Q: How can a small protein grip a sheet where exposed backbone, oily side chains and charges lie side by side? The target is a WYL domain-containing protein from Desulfosporosinus, possibly a single domain of it.

Target: MKVIMDPIEMIAWFEIPGTPRPIRFRHGGSVVKVEMIHRISEEKIAGNRMKVYECQSEIHGQMRRFQLKYELQTCKWFLWKI

Starting minibinder: NNEYELETEIFEPKNMEELVEALRKIAEKILADVPEKIKAEVREFLEDMIEDVKKAGPRRIMLTLPGQGVFLNIDKNGKIIFERKRKKQ

Structure prediction before any mutation:
């Protein structure tokens, strides 16, 4: 399990009104298209509200599950559990 | 120093051709502040965004990039509100 603590580069869409939907992000010099979102939840950690996206995509020829987190206070995205 | 600059610009394209042109102008503004070593990759990223807009229509888009955060609000009439927060060097 690897946790990415730095914010990631992300393209996300908002439906009006709505939760942002992650579309594509960069990881390891490559672009990962978010192919499946299995679950969206919220959590509050140390006073920070986070949207948690449980995702799946093909990465380097293998189907990989990962979490993306969206920090509501800062509008930053993080890659979790890849 | 870690100060941020805020930028807001409005475009009112009248058709799809003008919409794409406006988005490409916005992309060039974004790319001007992207480090040269990743500029080609970010350009591809932004072209993908433009194609998605052409296919999917009006929406609010968030872009998170090195040193800048961008919001694009594209309404049903094609009006674009471009907002950018970028880190001053």
């Amino acid at each position: 399990m690897k946790v990415i603590m730095d914010p990631i580069e992300m393209i996300a869409w908002f439906e009006i009104p709505g939760t942002p939907r992650p579309i594509r992000f960069r990881h390891g010099g490559s672009v990962v298209k978010v192919e499946m979102i299995h679950r969206i939840s919220e959590e509050k950690i140390a006073g920070n509200r986070m949207k948690v996206y449980e995702c799946q995509s093909e990465i380097h020829g293998q189907m990989r599950r990962f979490q993306l987190k969206y920090e509501l206070q800062t509008c930053k995205w993080f890659l979790w559990k890849i | 120093n870690n100060e941020y600059e805020l930028e807001t610009e409005i475009f009112e394209p009248k058709n799809m051709e003008e919409l794409v042109e406006a988005l490409r102008k916005i992309a060039e503004k974004i790319l001007a502040d992207v480090p040269e070593k990743i500029k080609a990759e970010v350009r591809e990223f932004l072209e993908d965004m433009i194609e998605d807009v052409k296919k999917a229509g009006p929406r609010r888009i968030m872009l998170t990039l090195p040193g800048q955060g961008v919001f694009l609000n594209i309404d049903k009439n094609g009006k674009i509100i471009f907002e950018r927060k970028r880190k001053k060097q």

A: The starting binder, our first reference, pairs its second strand with the target's sheet and lays its second helix alongside. All structures and binding outcomes here are computed, not measured.

Q: What do F45W and M62F do together?

A: Helix residue Phe45 covers a target patch including Ile11, Phe25 and Val31; strand residue Met62 meets target Phe14, Tyr70 and Trp77. The design is predicted to bind more weakly. No reliable complex emerges, perhaps because the added bulk cannot fit.

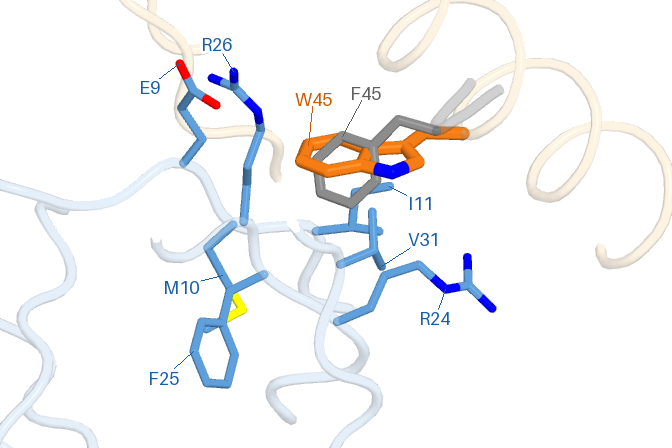
F45W (old side chain gray, new orange) with target Ile11, Phe25 and Val31 (blue). Only one of the repeated predictions is pictured each time, with dashes for its possible hydrogen bonds; the discussion ignores those that don't recur across predictions.

Q: And M62W alone?

A: Replacing that methionine beside the target's aromatic rings weakens predicted binding. The binder's placement is uncertain; a rigid indole may be too large here.

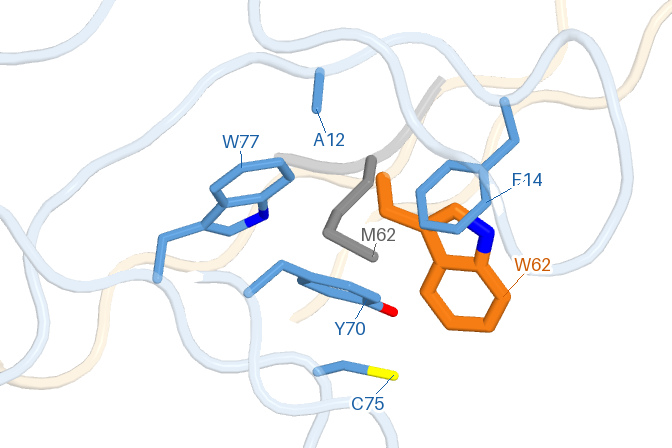
M62W with target Phe14, Tyr70 and Trp77.

Q: What about M49L, R59F and L63F?

A: Binder Met49 grazes target Ile11, Leu63 rests against it, and loop residue Arg59 meets target Trp13. This design is expected to bind more weakly. Without a dependable structure, the cause stays open.

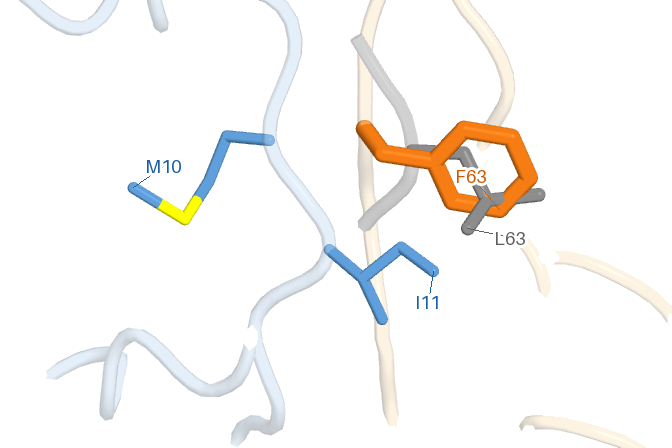
L63F, overlaid on the reference pose, with target Met10 and Ile11.

Q: How do D48W and P66I fare?

A: Asp48 in the helix touches target Arg24, and Pro66 in a loop touches target Glu9. Predicted binding is about unchanged. Both replacements keep those partners, and Trp48 also reaches target Val31, without evident benefit.

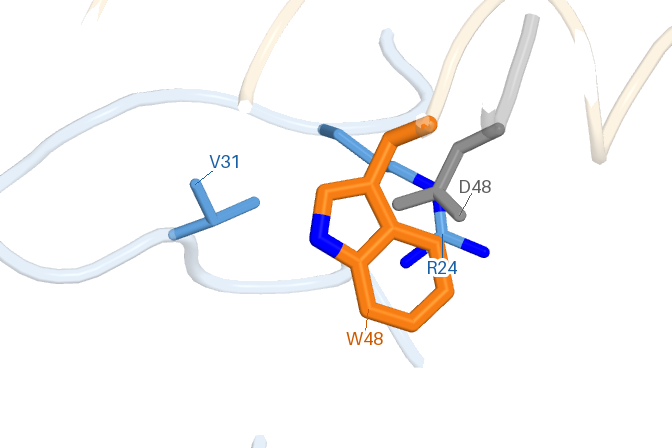
D48W with target Arg24 and Val31.

Q: What about F45M, D48G and L63I?

A: Binder Phe45 covers the patch around target Phe25, while Asp48 and Leu63 meet target Arg24 and Ile11 respectively. The design is predicted to bind far more tightly and becomes the reference. Met45 covers much the same patch, Gly48's backbone hydrogen-bonds to target Arg24, and Ile63 keeps its partner. Flexible methionine and tiny glycine may let the helix settle better, though no edit is isolated.

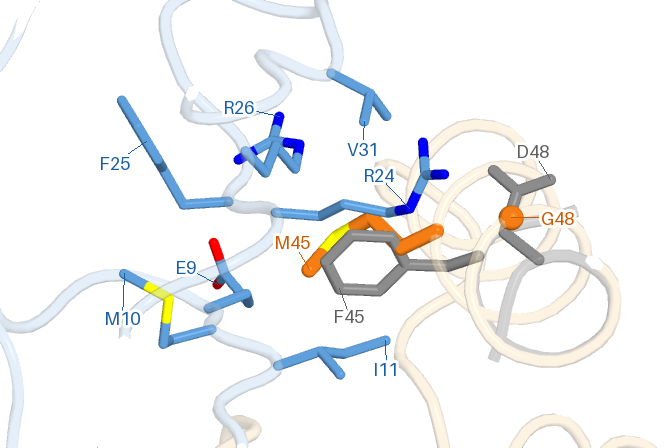
F45M and D48G with target Ile11, Arg24 and Phe25.

Q: And E44R, M49Q and D52T?

A: Along the helix, Glu44 touches target Val31, Met49 meets target Ile11, and Asp52 lies against target Trp13 while salt-bridging target Arg24. Modelled binding is much weaker, with no trustworthy arrangement. Polar glutamine beside an oily residue is one possible cause.

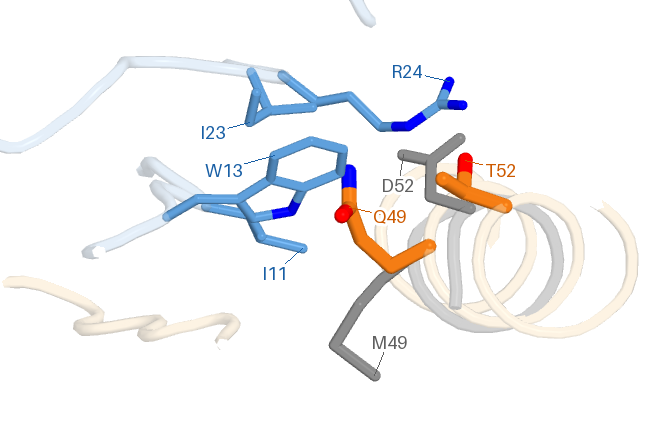
D52T and M49Q, overlaid on the reference pose, with target Ile11, Trp13 and Arg24.

Q: What does M49W do?

A: Binder Met49 leans on target Ile11, and the variant is predicted to bind more weakly. Tryptophan keeps that contact, but binder Glu41 loses its salt bridge to target Arg26, suggesting that the bulk nudges the helix.

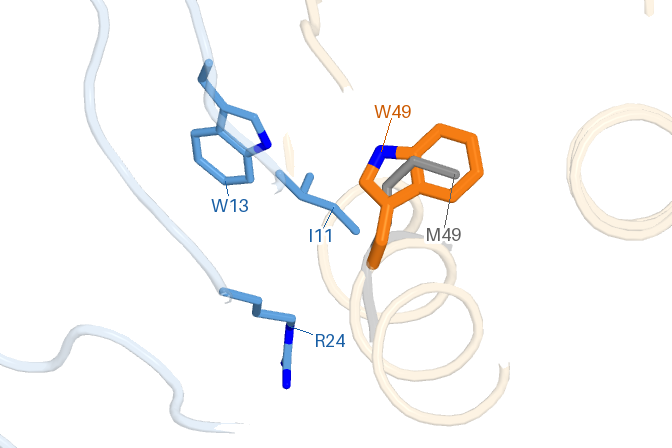
M49W with target Ile11, Trp13 and Arg24.

Q: How about D52E with T64H?

A: Binder Asp52 meets target Trp13 and Arg24, and Thr64 pairs backbones with target Met10. Predicted affinity falls sharply. Those contacts survive, and His64 adds others with target Pro7, Ile8 and Lys76, so the contacts do not explain the loss.

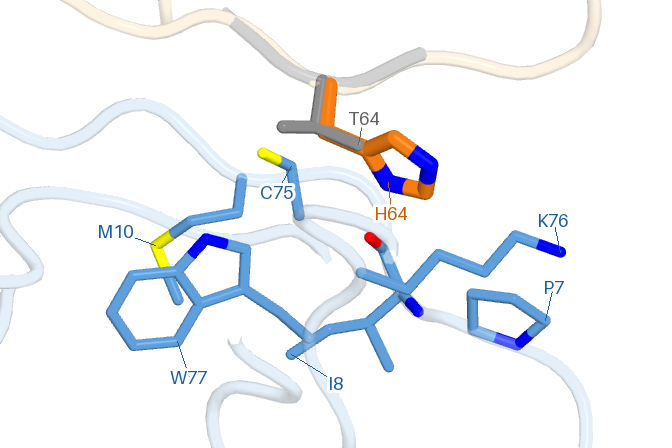
T64H with target Pro7, Ile8, Met10 and Lys76.

Q: And R60P?

A: Loop residue Arg60 rests on target Phe14, their backbones hydrogen-bonded. The design is predicted to bind about as tightly. Proline keeps the bond without the packing, so the arginine side chain seems dispensable.

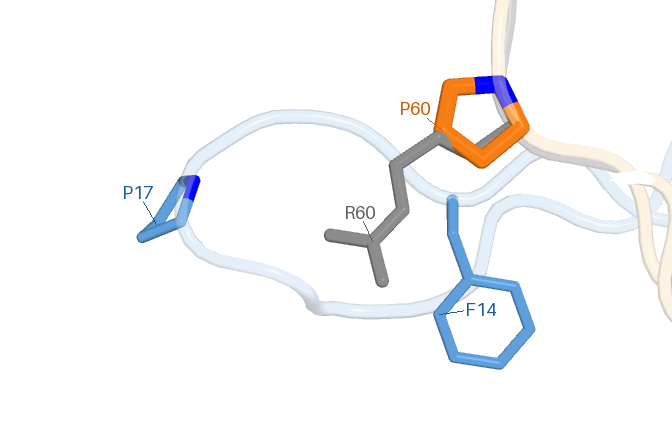
R60P with target Phe14 and Pro17.

Q: What follows from E41I, L46V and D52N?

A: Binder Glu41 and Asp52 pair with target Arg26 and Arg24 respectively, while Leu46 brushes target Ile11. Much weaker binding is predicted, and the docking is unresolved. Removing both acids facing those arginines may contribute.

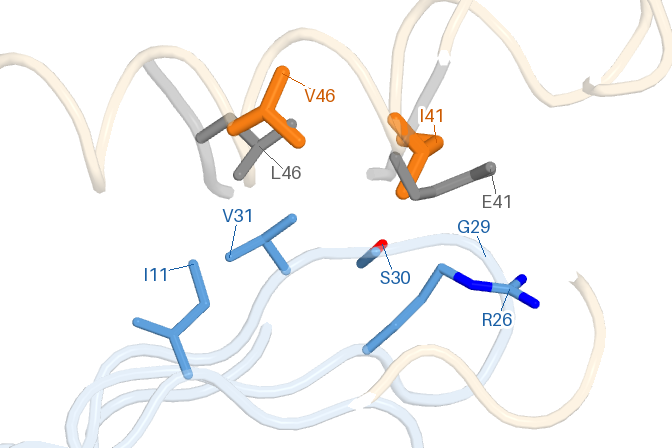
E41I and L46V with target Ile11 and Arg26.

Q: And E41D by itself?

A: Binder Glu41 contacts target Arg26 and Gly29. Expected binding holds steady. Aspartate preserves both contacts and the salt bridge, suggesting that a shorter acid suffices.

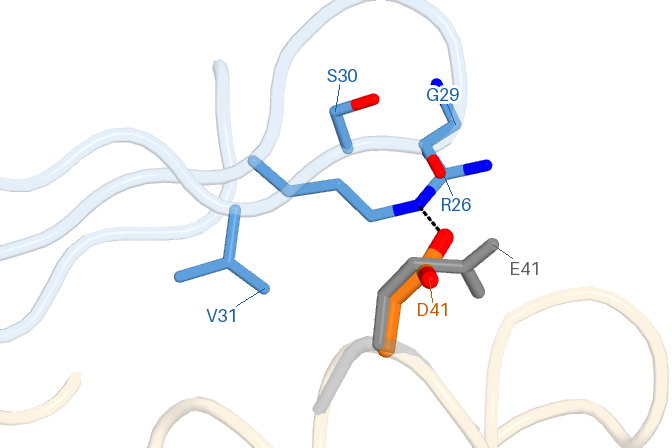
E41D with target Arg26 and Gly29.

Q: What about G48D, M49V and D52Q?

A: Binder Gly48 and Asp52 engage target Arg24, the latter also touching target Trp13, and Met49 covers target Ile11. The design is predicted to bind far more weakly. No convincing complex forms; valine's poor fit to helices or crowding at position 48 could be involved.

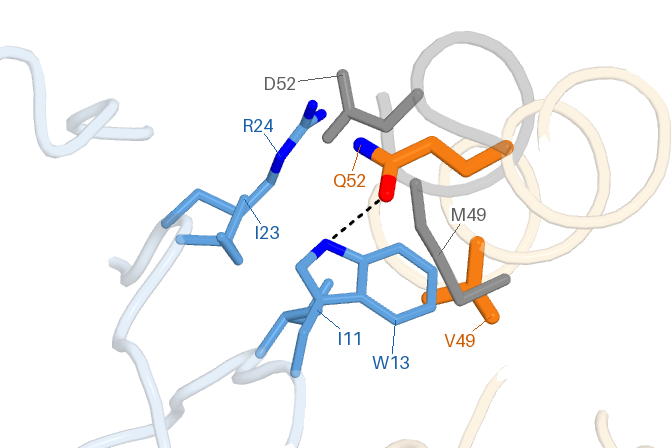
D52Q and M49V with target Ile11, Trp13 and Arg24.

Q: What does I38E do?

A: Ile38, in a binder loop, lies against target Glu9 and Arg26. Computed binding becomes much weaker. The new glutamate salt-bridges that arginine while binder Glu41 stops doing so, and it sits near target Glu9. Competition and like-charge repulsion are plausible causes.

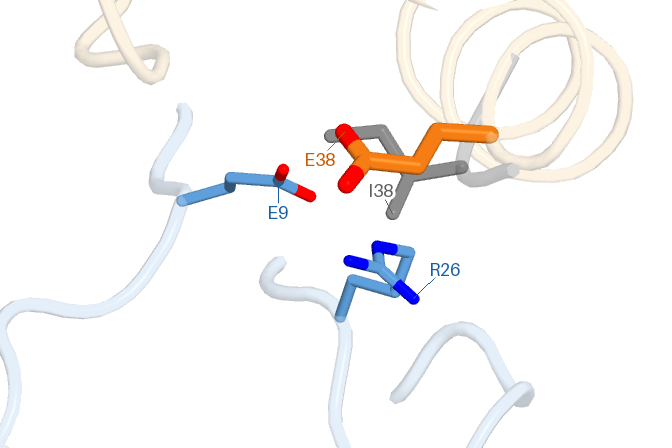
I38E with target Glu9 and Arg26.

Q: And L46Y, R60G and L65K?

A: Binder Leu46 skims target Ile11, Arg60 meets target Phe14, and strand residue Leu65 touches target Glu9. This combination is predicted to bind much more weakly. Tyr46 hydrogen-bonds to target Glu9, but Gly60 keeps only its backbone bond, Lys65 approaches target Arg26, and binder Ile38 loses its contacts. Repulsion and lost packing may outweigh the new bond.

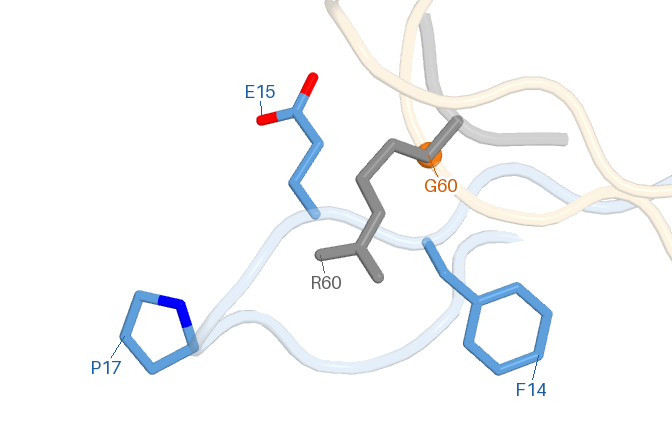
R60G with target Phe14, Glu15 and Pro17.

Q: How does R60P fare with M62V?

A: Binder Arg60 and Met62 share target Phe14, with the methionine extending to target Tyr70 and Trp77. Little changes in predicted affinity. Valine misses the latter two rings, but both backbone bonds persist, which may be enough.

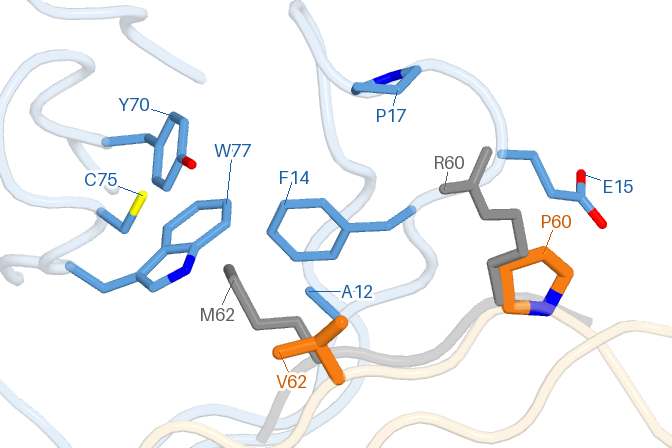
M62V and R60P with target Ala12, Phe14, Tyr70 and Trp77.

Q: What about M16E, M45F and G48D?

A: Met16, in the first helix, has no lasting target contact; binder Met45 covers the central patch, and Gly48 bonds to target Arg24. The prediction is far weaker binding. Asp48 gains a salt bridge to that arginine, yet binder Ile38 loses its packing. Since Ile63 remains, this points to positions 45 and 48 for the earlier gain, though M16E clouds the comparison.

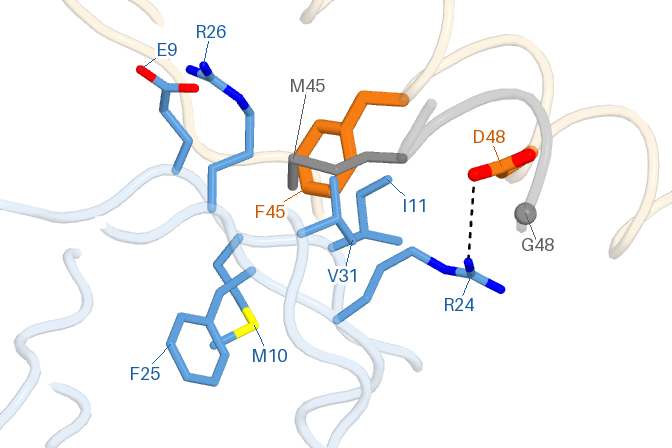
M45F and G48D with target Ile11, Arg24 and Phe25.

Q: And G69I?

A: Gly69, in the binder's third strand, has no consistent partner. The design is predicted to bind more tightly and becomes the reference. Isoleucine lightly brushes target Thr74 and Cys75, and binder Met62 now reaches that cysteine too, perhaps filling out the interface's edge.

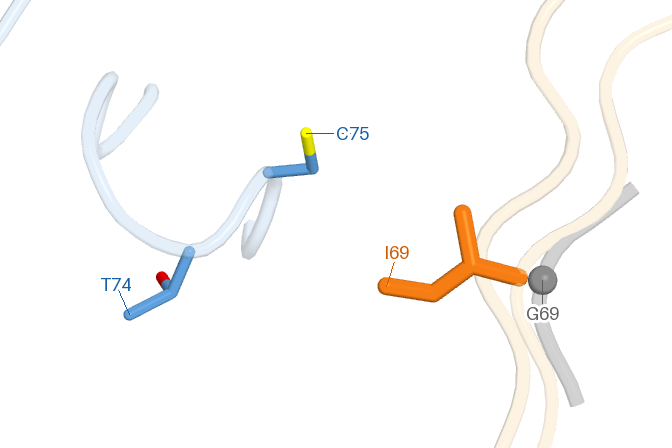
G69I with target Thr74 and Cys75.

Q: What do D52L and R60P do?

A: Binder Asp52 touches target Trp13 and salt-bridges target Arg24; Arg60 rests on target Phe14. Predicted binding tightens, and both edits carry forward. Leu52 gives up the salt bridge and nestles against target Trp13 and Ile23, while Pro60 keeps the loop's contacts. R60P alone makes little difference in the earlier reference, so leucine's hydrophobic fit is the likelier cause.

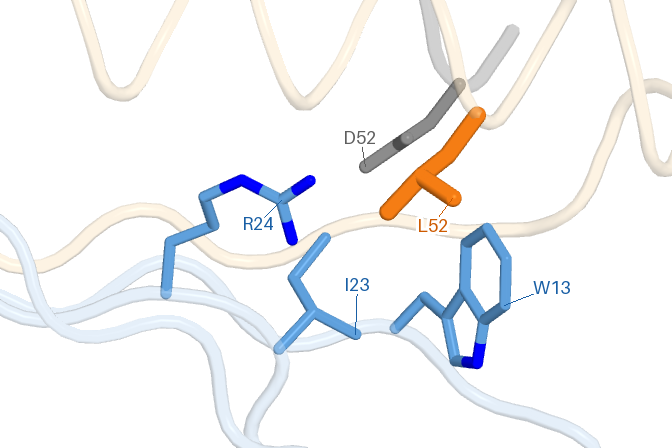
D52L with target Trp13, Ile23 and Arg24.

Q: Which design ranks highest overall?

A: The one carrying F45M, D48G, D52L, R60P, L63I and G69I, which is predicted to bind far more tightly than the start.

Its sequence: NNEYELETEIFEPKNMEELVEALRKIAEKILADVPEKIKAEVREMLEGMIELVKKAGPRPIMITLPGQIVFLNIDKNGKIIFERKRKKQ

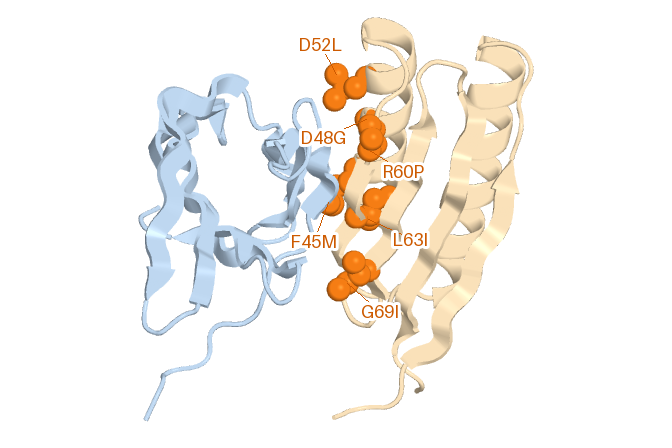
The final complex, target pale blue and binder pale orange, with side chains that differ from the start as orange spheres.

Q: What does this target want from a binder?

A: The predictions favor backbone pairing from binder positions 60, 62 and 64 to target Phe14, Ala12 and Met10, surrounded by moderately sized nonpolar side chains. On the helix, they favor Met45 together with Gly48, Met49 against target Ile11, and Leu52 against target Trp13 and Ile23. At the edges they favor isoleucine at 38 and 69, while either acid at 41 can pair with target Arg26. Position 60 tolerates proline, and 62 accepts methionine or valine.

They disfavor tryptophan at 49 or 62 and glutamate at 38. Histidine at 64 and lysine at 65 are also suspect, though each appears only alongside other edits. Extra contacts or salt bridges alone do not ensure tighter predicted binding.